Interviewer: What are the two sequences?

Designer: The target is a BCAM0308 family protein from Stutzerimonas kunmingensis, possibly just one domain of it: MIDASNAEEAICPACQRIAEDVSAGTIRLRGAFVKAHADELSGLIRNTEEKEKAEHPLERLMAISDEPDGLRVTTTGLHLARRIGHALEAAYDGDLKIHYDGEEYYVDVLWQRD
The binder is a 64-residue minibinder, and this is its starting design: GNLSFEIESNEGDEEMGEAIDDAIEIYNILRALIGDDPELQERLREILREVLELIREYFEALKQ

Backbone model:
């Protein structure tokens, strides 16, 4: 399985992004709720990745980072980033905005809740 | 550019979002396979642009 990921990297753009440490998705979580519930939100994010692996094995979290204004999450692909955004909205409401750059294979997800 | 856009989830369709994600993923795979061929790359971008517009039009029509 690990050796298969190297073959997929040669063919798969998401695999190339892992090798180059370049994210395809960024999710920014902002607001007072985020600072107060960071551990809970991180758990939801990791759970979402686990579910996503069943359909898209190369969709992975790259990092979850604390920032002064919330959390920043990076992913290797578009599907995981979008699904994290929807999972946050479904579980905790808030405001979700998704910005695509199709030519650069990139998505920026902003979720805000005070 | 034309392939840069924003959607708001409260009015967004998860099914539309999945279609958009899939279209972009297919585009990116094809872009990598074509390689350094500027004319084909431009043709592929135009095709993606049309597909994304069709996806939006299709899902907007379903809301009526």

Interviewer: Where does the binder sit?

Designer: On the target, the site combines a strand, Leu96 to Asp101, with helix residues Leu78, His79, Arg82 and His86, plus Gly102, Glu103 and Tyr105 nearby. The binder lays its first strand along the target's strand and its first helix across Tyr100 and the 78–86 helix. Everything here, structures and outcomes alike, is computed by a model, not measured in a laboratory.

Interviewer: What's the verdict on Glu25→Met/Asn28→Leu?

Designer: Both residues are on the binder's first helix. Glu25 hydrogen-bonds to the target's His79, and Asn28 packs against Pro13 and Tyr105. The prediction is unfavourable, with weaker binding, so the starting design remains the working design. The model gives no trustworthy placement for the new side chains. One likely factor is that methionine removes the negative charge and the hydrogen bond beside His79.

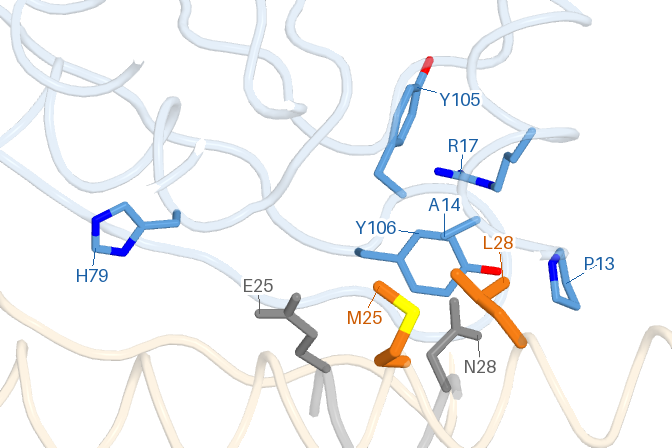
Close-up of Glu25→Met/Asn28→Leu near the target's Pro13, His79 and Tyr105, with old side chains in gray, new ones in orange and target residues in blue. The close-ups each come from a single predicted structure, whose polar contacts are dashed; the description keeps to bonds found in a majority of the models.

Interviewer: Rank Leu3→Arg/Arg31→Thr against the working design: which binds the target more strongly?

Designer: Leu3, in the loop before the strand, shares a backbone hydrogen bond with the target's Gly102 and packs on Gly102 and Glu103. Arg31, on the first helix, hydrogen-bonds to the backbone of Glu103. The working design is predicted to bind more strongly, and it stays. The variant's contacts can't be read with confidence. Threonine is much shorter than arginine, so it probably can't make the same reach to Glu103.

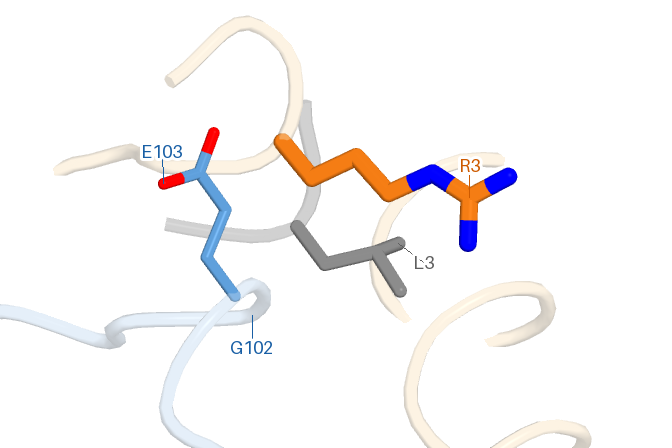
Close-up of Leu3→Arg near the target's Gly102 and Glu103.

Interviewer: Would Leu3→Arg/Arg45→Met be a step backward for this binder?

Designer: Leu3 has the contacts just described, and Arg45, on the second helix, packs on the target's Glu103. Yes, predicted binding worsens, and the working design is kept. Again the new contacts are uncertain. Methionine has no charge to offer the acidic Glu103, which may matter, but the pair doesn't show which replacement does the harm.

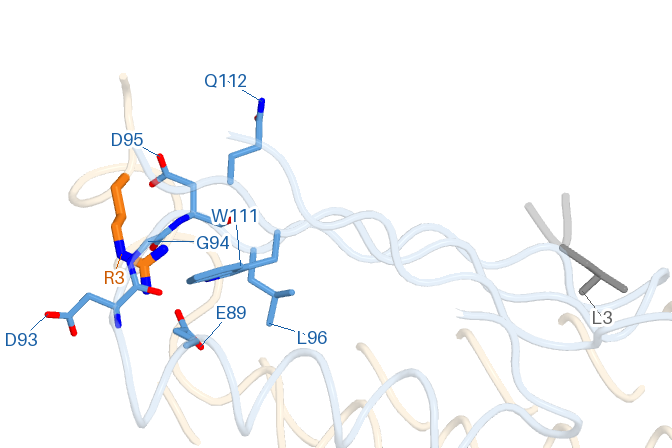
Close-up of Leu3→Arg, with the variant laid onto the earlier design's pose, near the target's Glu89, Asp93, Leu96 and Trp111.

Interviewer: Answer with up, down or flat: how does Ser4→Tyr/Ser9→Met affect binding?

Designer: Ser4, on the strand, hydrogen-bonds to the target's His99 and to the backbone of Tyr100. Ser9, in the loop after it, hydrogen-bonds to Glu89, pairs backbone to backbone with Leu96 and packs there. The prediction is flat, so the working design doesn't change. Tyr4 now packs on His99 and Asp101, and Met9 on His86 and Ile98. Perhaps the added packing roughly pays for the lost hydrogen bonds.

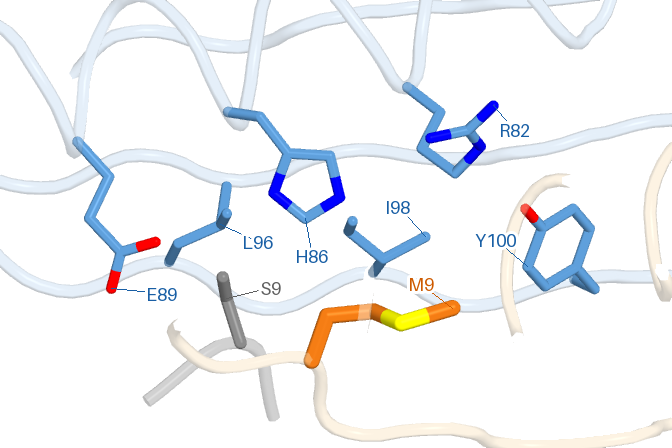
Close-up of Ser9→Met near the target's His86, Glu89, Leu96 and Ile98.

Interviewer: Explain what Glu14→Ala/Asp21→Met does to the binding of the binder.

Designer: Both are on the first helix. Glu14 packs on the target's His86. Asp21 packs on His79, forms a salt bridge with Arg82 and hydrogen-bonds to Tyr100. The pair is predicted to leave binding unchanged, and the working design stands. Ala14 makes a backbone hydrogen bond to Arg82, while Met21 packs on Leu78, His79 and Tyr100. Greasy contact may be standing in for the lost salt bridge.

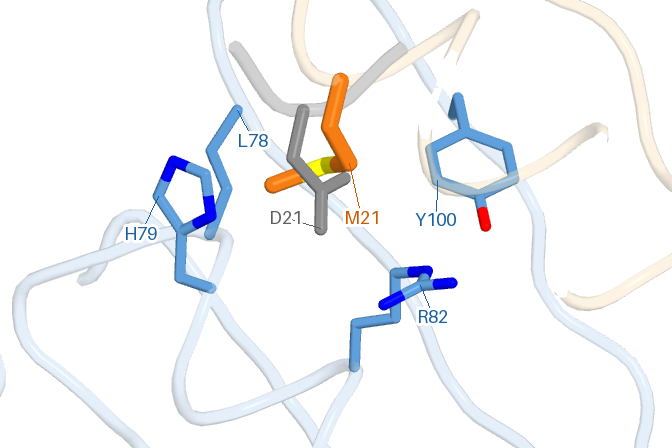
Close-up of Asp21→Met near the target's Leu78, His79, Arg82 and Tyr100.

Interviewer: What's the verdict on Phe5→Val/Asn28→Arg?

Designer: Phe5, mid-strand, has backbone hydrogen bonds to the target's His99 and with Tyr100, and packs on Tyr100. Asn28 packs on Pro13 and Tyr105. Unfavourable: binding is predicted to weaken, and the working design holds its place. The model doesn't settle on a clear arrangement for the variant, so the contacts offer no explanation, and either replacement could be responsible.

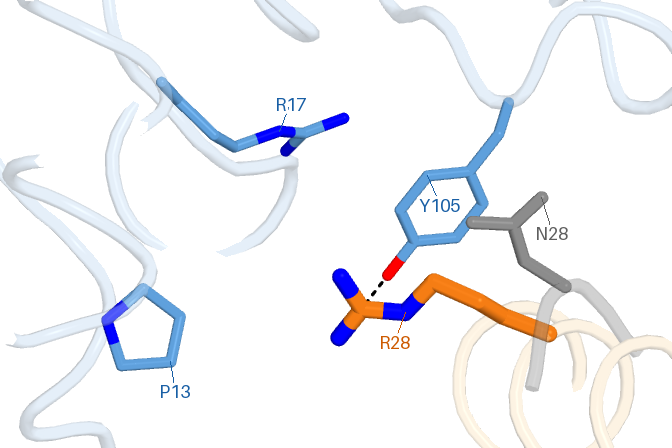
Close-up of Asn28→Arg near the target's Pro13, Arg17 and Tyr105.

Interviewer: Rank Ile7→Arg/Glu18→Tyr against the working design: which is stronger?

Designer: Ile7, on the strand, pairs backbone to backbone with the target's Ile98 and packs on Tyr100. Glu18, on the first helix, forms a salt bridge with Arg83. The working design is the predicted stronger binder and carries on. No new contacts can be read reliably. The likely cost is in charge: arginine puts one where a greasy side chain met Tyr100, and tyrosine removes the one that paired with Arg83.

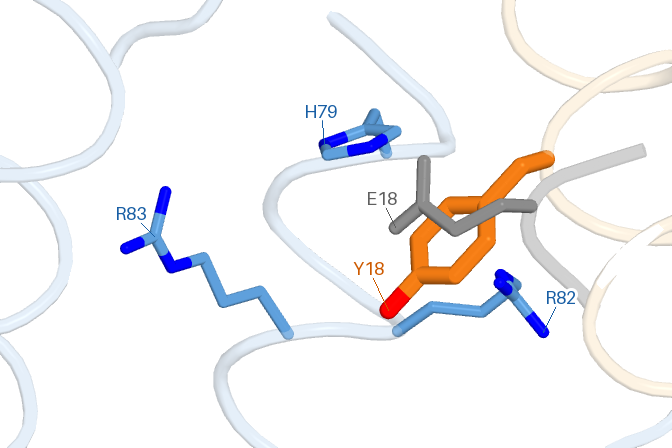
Close-up of Glu18→Tyr near the target's His79, Arg82 and Arg83.

Interviewer: Would Phe5→Pro/Ile24→Leu be a step backward?

Designer: Phe5 has the two backbone hydrogen bonds and the Tyr100 packing already mentioned. Ile24, on the first helix, packs on the target's Leu78, Tyr100, Gly102 and Tyr105. Yes, the model expects binding to worsen, and the working design is unchanged. The variant's pose is too uncertain to interpret. Proline is the likelier suspect, since it lacks the backbone N–H that other residues can use for hydrogen bonding.

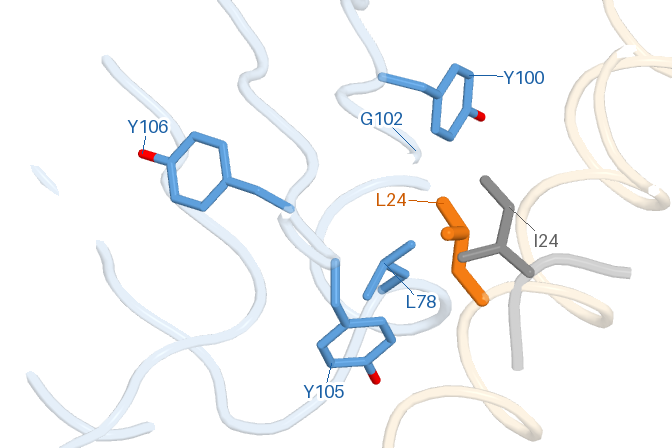
Close-up of Ile24→Leu near the target's Leu78, Tyr100, Gly102 and Tyr105.

Interviewer: Up, down or flat for Gly17→Glu/Glu25→Asn?

Designer: Gly17, on the first helix, makes a backbone hydrogen bond to the target's Arg82, and Glu25 hydrogen-bonds to His79. Down, by prediction, so the working design remains. The new contacts are unresolved. Glutamate adds bulk where glycine has no side chain and the backbone meets the target, which may push the helix away. Asparagine also gives up the negative charge near His79.

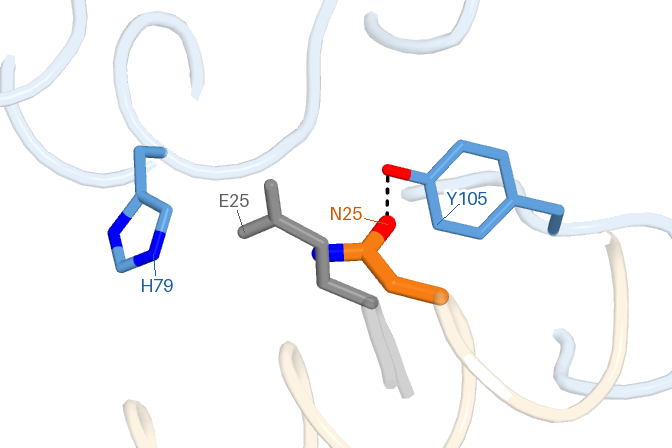
Close-up of Glu25→Asn near the target's His79 and Tyr105.

Interviewer: Explain what Ser9→Thr/Ile29→Thr does to binding.

Designer: Ser9 hydrogen-bonds to the target's Glu89 and pairs with the backbone of Leu96. Ile29, on the first helix, packs only on Pro13. Predicted binding is unchanged, and so is the working design. Thr9 makes only light contact with His86, Glu89, Leu96 and Ile98, and Thr29 has no lasting contact at all. Ser4 also loses its hydrogen bonds. The contacts alone would suggest a loss, so they don't explain the tie.

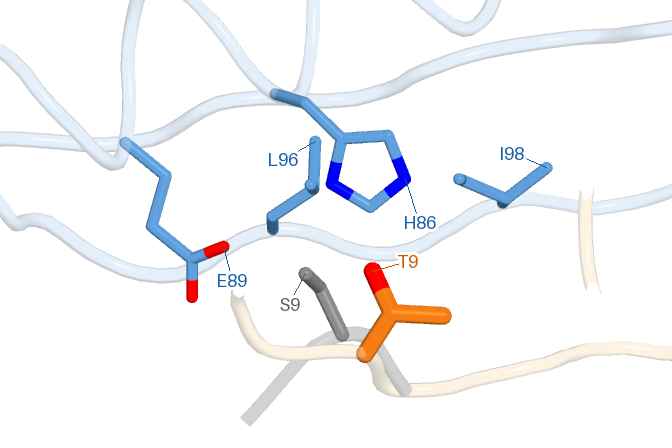
Close-up of Ser9→Thr near the target's His86, Glu89, Leu96 and Ile98.

Interviewer: What's the verdict on Phe5→Val/Ile24→Leu?

Designer: Phe5 bonds through its backbone to the target's His99 and Tyr100 and packs on Tyr100. Ile24 packs on Leu78, Tyr100, Gly102 and Tyr105. Favourable: binding is predicted to improve, and this variant becomes the working design. Val5 keeps the Tyr100 contacts but drops the bond to His99. Leu24 touches the same four residues as before, and Gly17's backbone now hydrogen-bonds to Tyr100. Ser4 loses its hydrogen bonds, so the contact changes are mixed and don't clearly account for the gain.

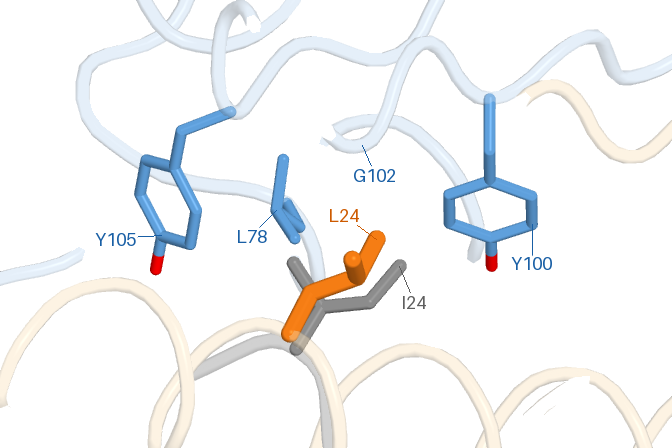
Close-up of Ile24→Leu near the target's Leu78, Tyr100, Gly102 and Tyr105.

Interviewer: Rank Asp13→Ala/Asn28→Arg against that new working design.

Designer: Asp13, near the start of the first helix, has no lasting contact with the target. Asn28 now packs on Tyr105 alone. The variant is predicted to be the stronger binder, and it takes over as the working design. Ala13 just grazes His86, and Arg28 still packs on Tyr105. Elsewhere, the binder's Arg45 gains a salt bridge with the target's Glu103, which may contribute. Val5 and Arg28, which lose together in the starting design, now sit side by side in a stronger one, so their effect seems to depend on the surrounding sequence.

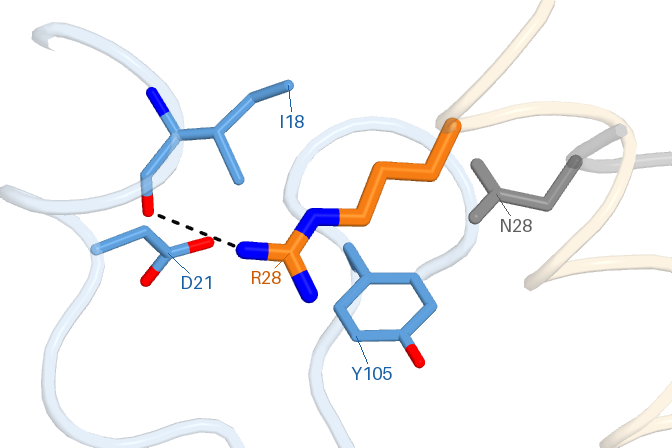
Close-up of Asn28→Arg near the target's Ile18, Asp21 and Tyr105.

Interviewer: Would Ser4→Thr/Glu25→Asp be a step backward for this binder?

Designer: In the working design, Ser4 makes only light contact with the target's His99 and Tyr100. Glu25 hydrogen-bonds to His79 and packs on His79 and Tyr105, but lies close to Glu59, which carries the same charge. No, a step forward, and a large one by prediction, so both replacements are carried forward. Thr4 packs on His99, and Asp25 hydrogen-bonds to both His79 and Tyr105. The shorter acid may keep its charge near His79 while easing the repulsion from Glu59, though the pair doesn't separate its share from threonine's.

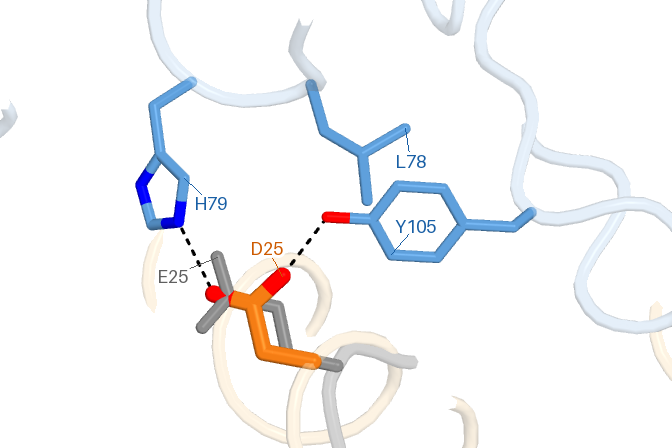
Close-up of Glu25→Asp near the target's Leu78, His79 and Tyr105.

Interviewer: Up, down or flat: Asp21→Glu/Leu48→Met?

Designer: Asp21 now packs on the target's Leu78, His79, Arg82 and Tyr100, with a salt bridge to Arg82 and a hydrogen bond to Tyr100. Leu48, on the second helix, has no steady contact. Flat, the model predicts, and the working design stays. Glu21 keeps all of that and adds a hydrogen bond to His79, while Met48 still touches nothing consistently. Both acids carry the same charge, which probably explains much of the similarity.

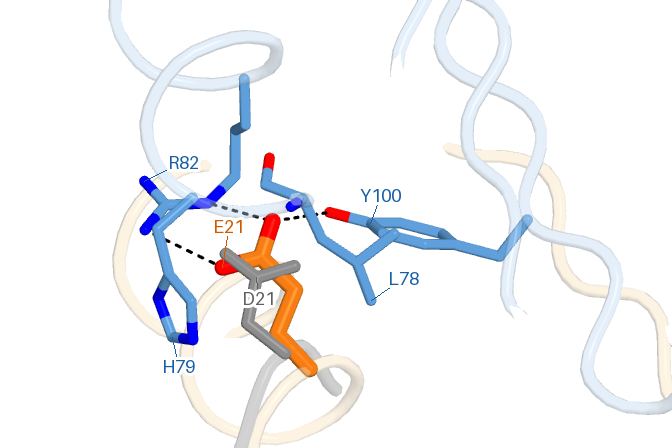
Close-up of Asp21→Glu near the target's Leu78, His79, Arg82 and Tyr100.

Interviewer: Explain what Asp21→Glu/Lys63→Arg does.

Designer: Asp21 has the contacts just listed, and Lys63, near the end of the second helix, has none that last. The pair is expected to leave binding unchanged, and the working design is retained. Glu21 again adds the His79 hydrogen bond, and Arg63 remains out of contact. Lysine and arginine are both positively charged, so little difference is expected there.

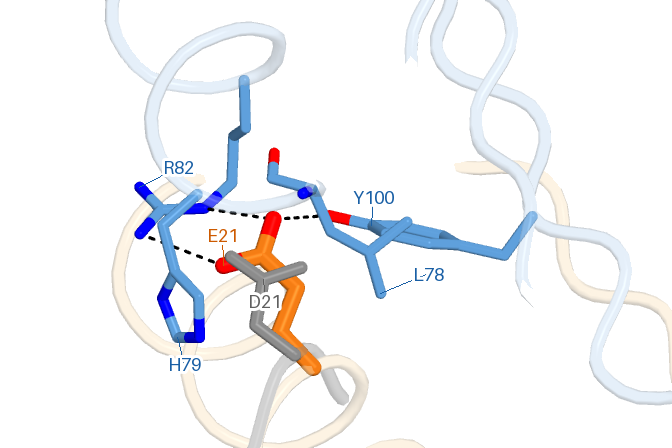
Close-up of Asp21→Glu, from the design that also carries Lys63→Arg, near the target's Leu78, His79, Arg82 and Tyr100.

Interviewer: What's the verdict on Met16→Glu/Asp21→Glu?

Designer: Met16, on the first helix, has no steady contact with the target, and Asp21 is as before. Neutral: predicted binding is unchanged, and the working design isn't replaced. Glu16 also finds no partner on the target, and Glu21 makes the same contacts as in the previous two designs. With position 16 out of contact, a small effect is unsurprising.

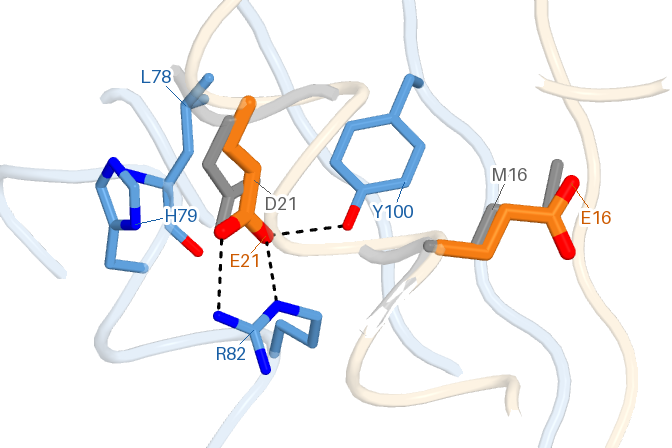
Close-up of Met16→Glu/Asp21→Glu near the target's Leu78, His79, Arg82 and Tyr100.

Interviewer: Which design is best overall?

Designer: The one carrying Thr4, Val5, Ala13, Leu24, Asp25 and Arg28, predicted to bind far more strongly than the starting design: GNLTVEIESNEGAEEMGEAIDDALDIYRILRALIGDDPELQERLREILREVLELIREYFEALKQ

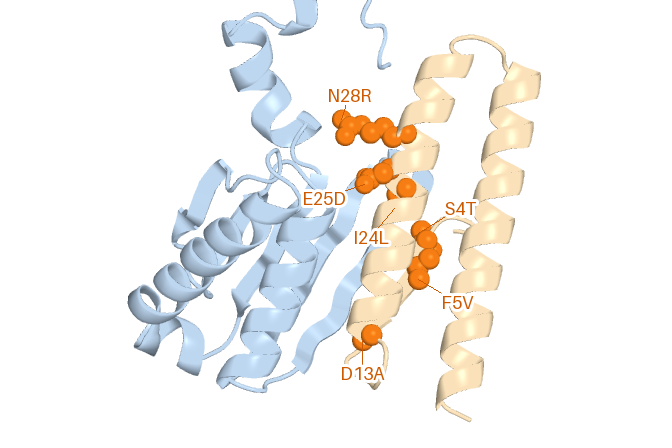
The whole final complex, with the target in pale blue, the binder in pale orange and the side chains that differ from the start as orange spheres.

Interviewer: What does this target want from a binder?

Designer: The predictions favor a strand that pairs with the target's 98–102 stretch through its backbone. Positions 3, 5 and 7 carry that pairing, with greasy side chains: leucine, valine and isoleucine. Arginine at 3 or 7 and proline at 5 appear only in weaker designs, always with a partner replacement, so they are best avoided rather than proven harmful. Position 4 suits a small polar residue, and threonine is in the best design, though tyrosine ties with serine in the starting one. Position 9 tolerates change.

On the first helix, keep 20 and 24 greasy for Tyr100; leucine works well at 24. Keep glycine at 17, where the backbone meets the target. Position 25 favors a short acid facing His79 and Tyr105: methionine and asparagine both sit in losing pairs. An acid at 18 can pair with the target's arginines. At 21, aspartate and glutamate look equivalent, and methionine also holds level in the starting design, so the salt bridge there seems helpful but not essential.

Arginines at 31 and 45 suit Glu103, though their replacements were tested only alongside Leu3→Arg. Arginine at 28 depends on its context. Positions 16, 48 and 63 lie outside the steady contacts, so changes there promise little. Whether any of these designs really binds remains unknown.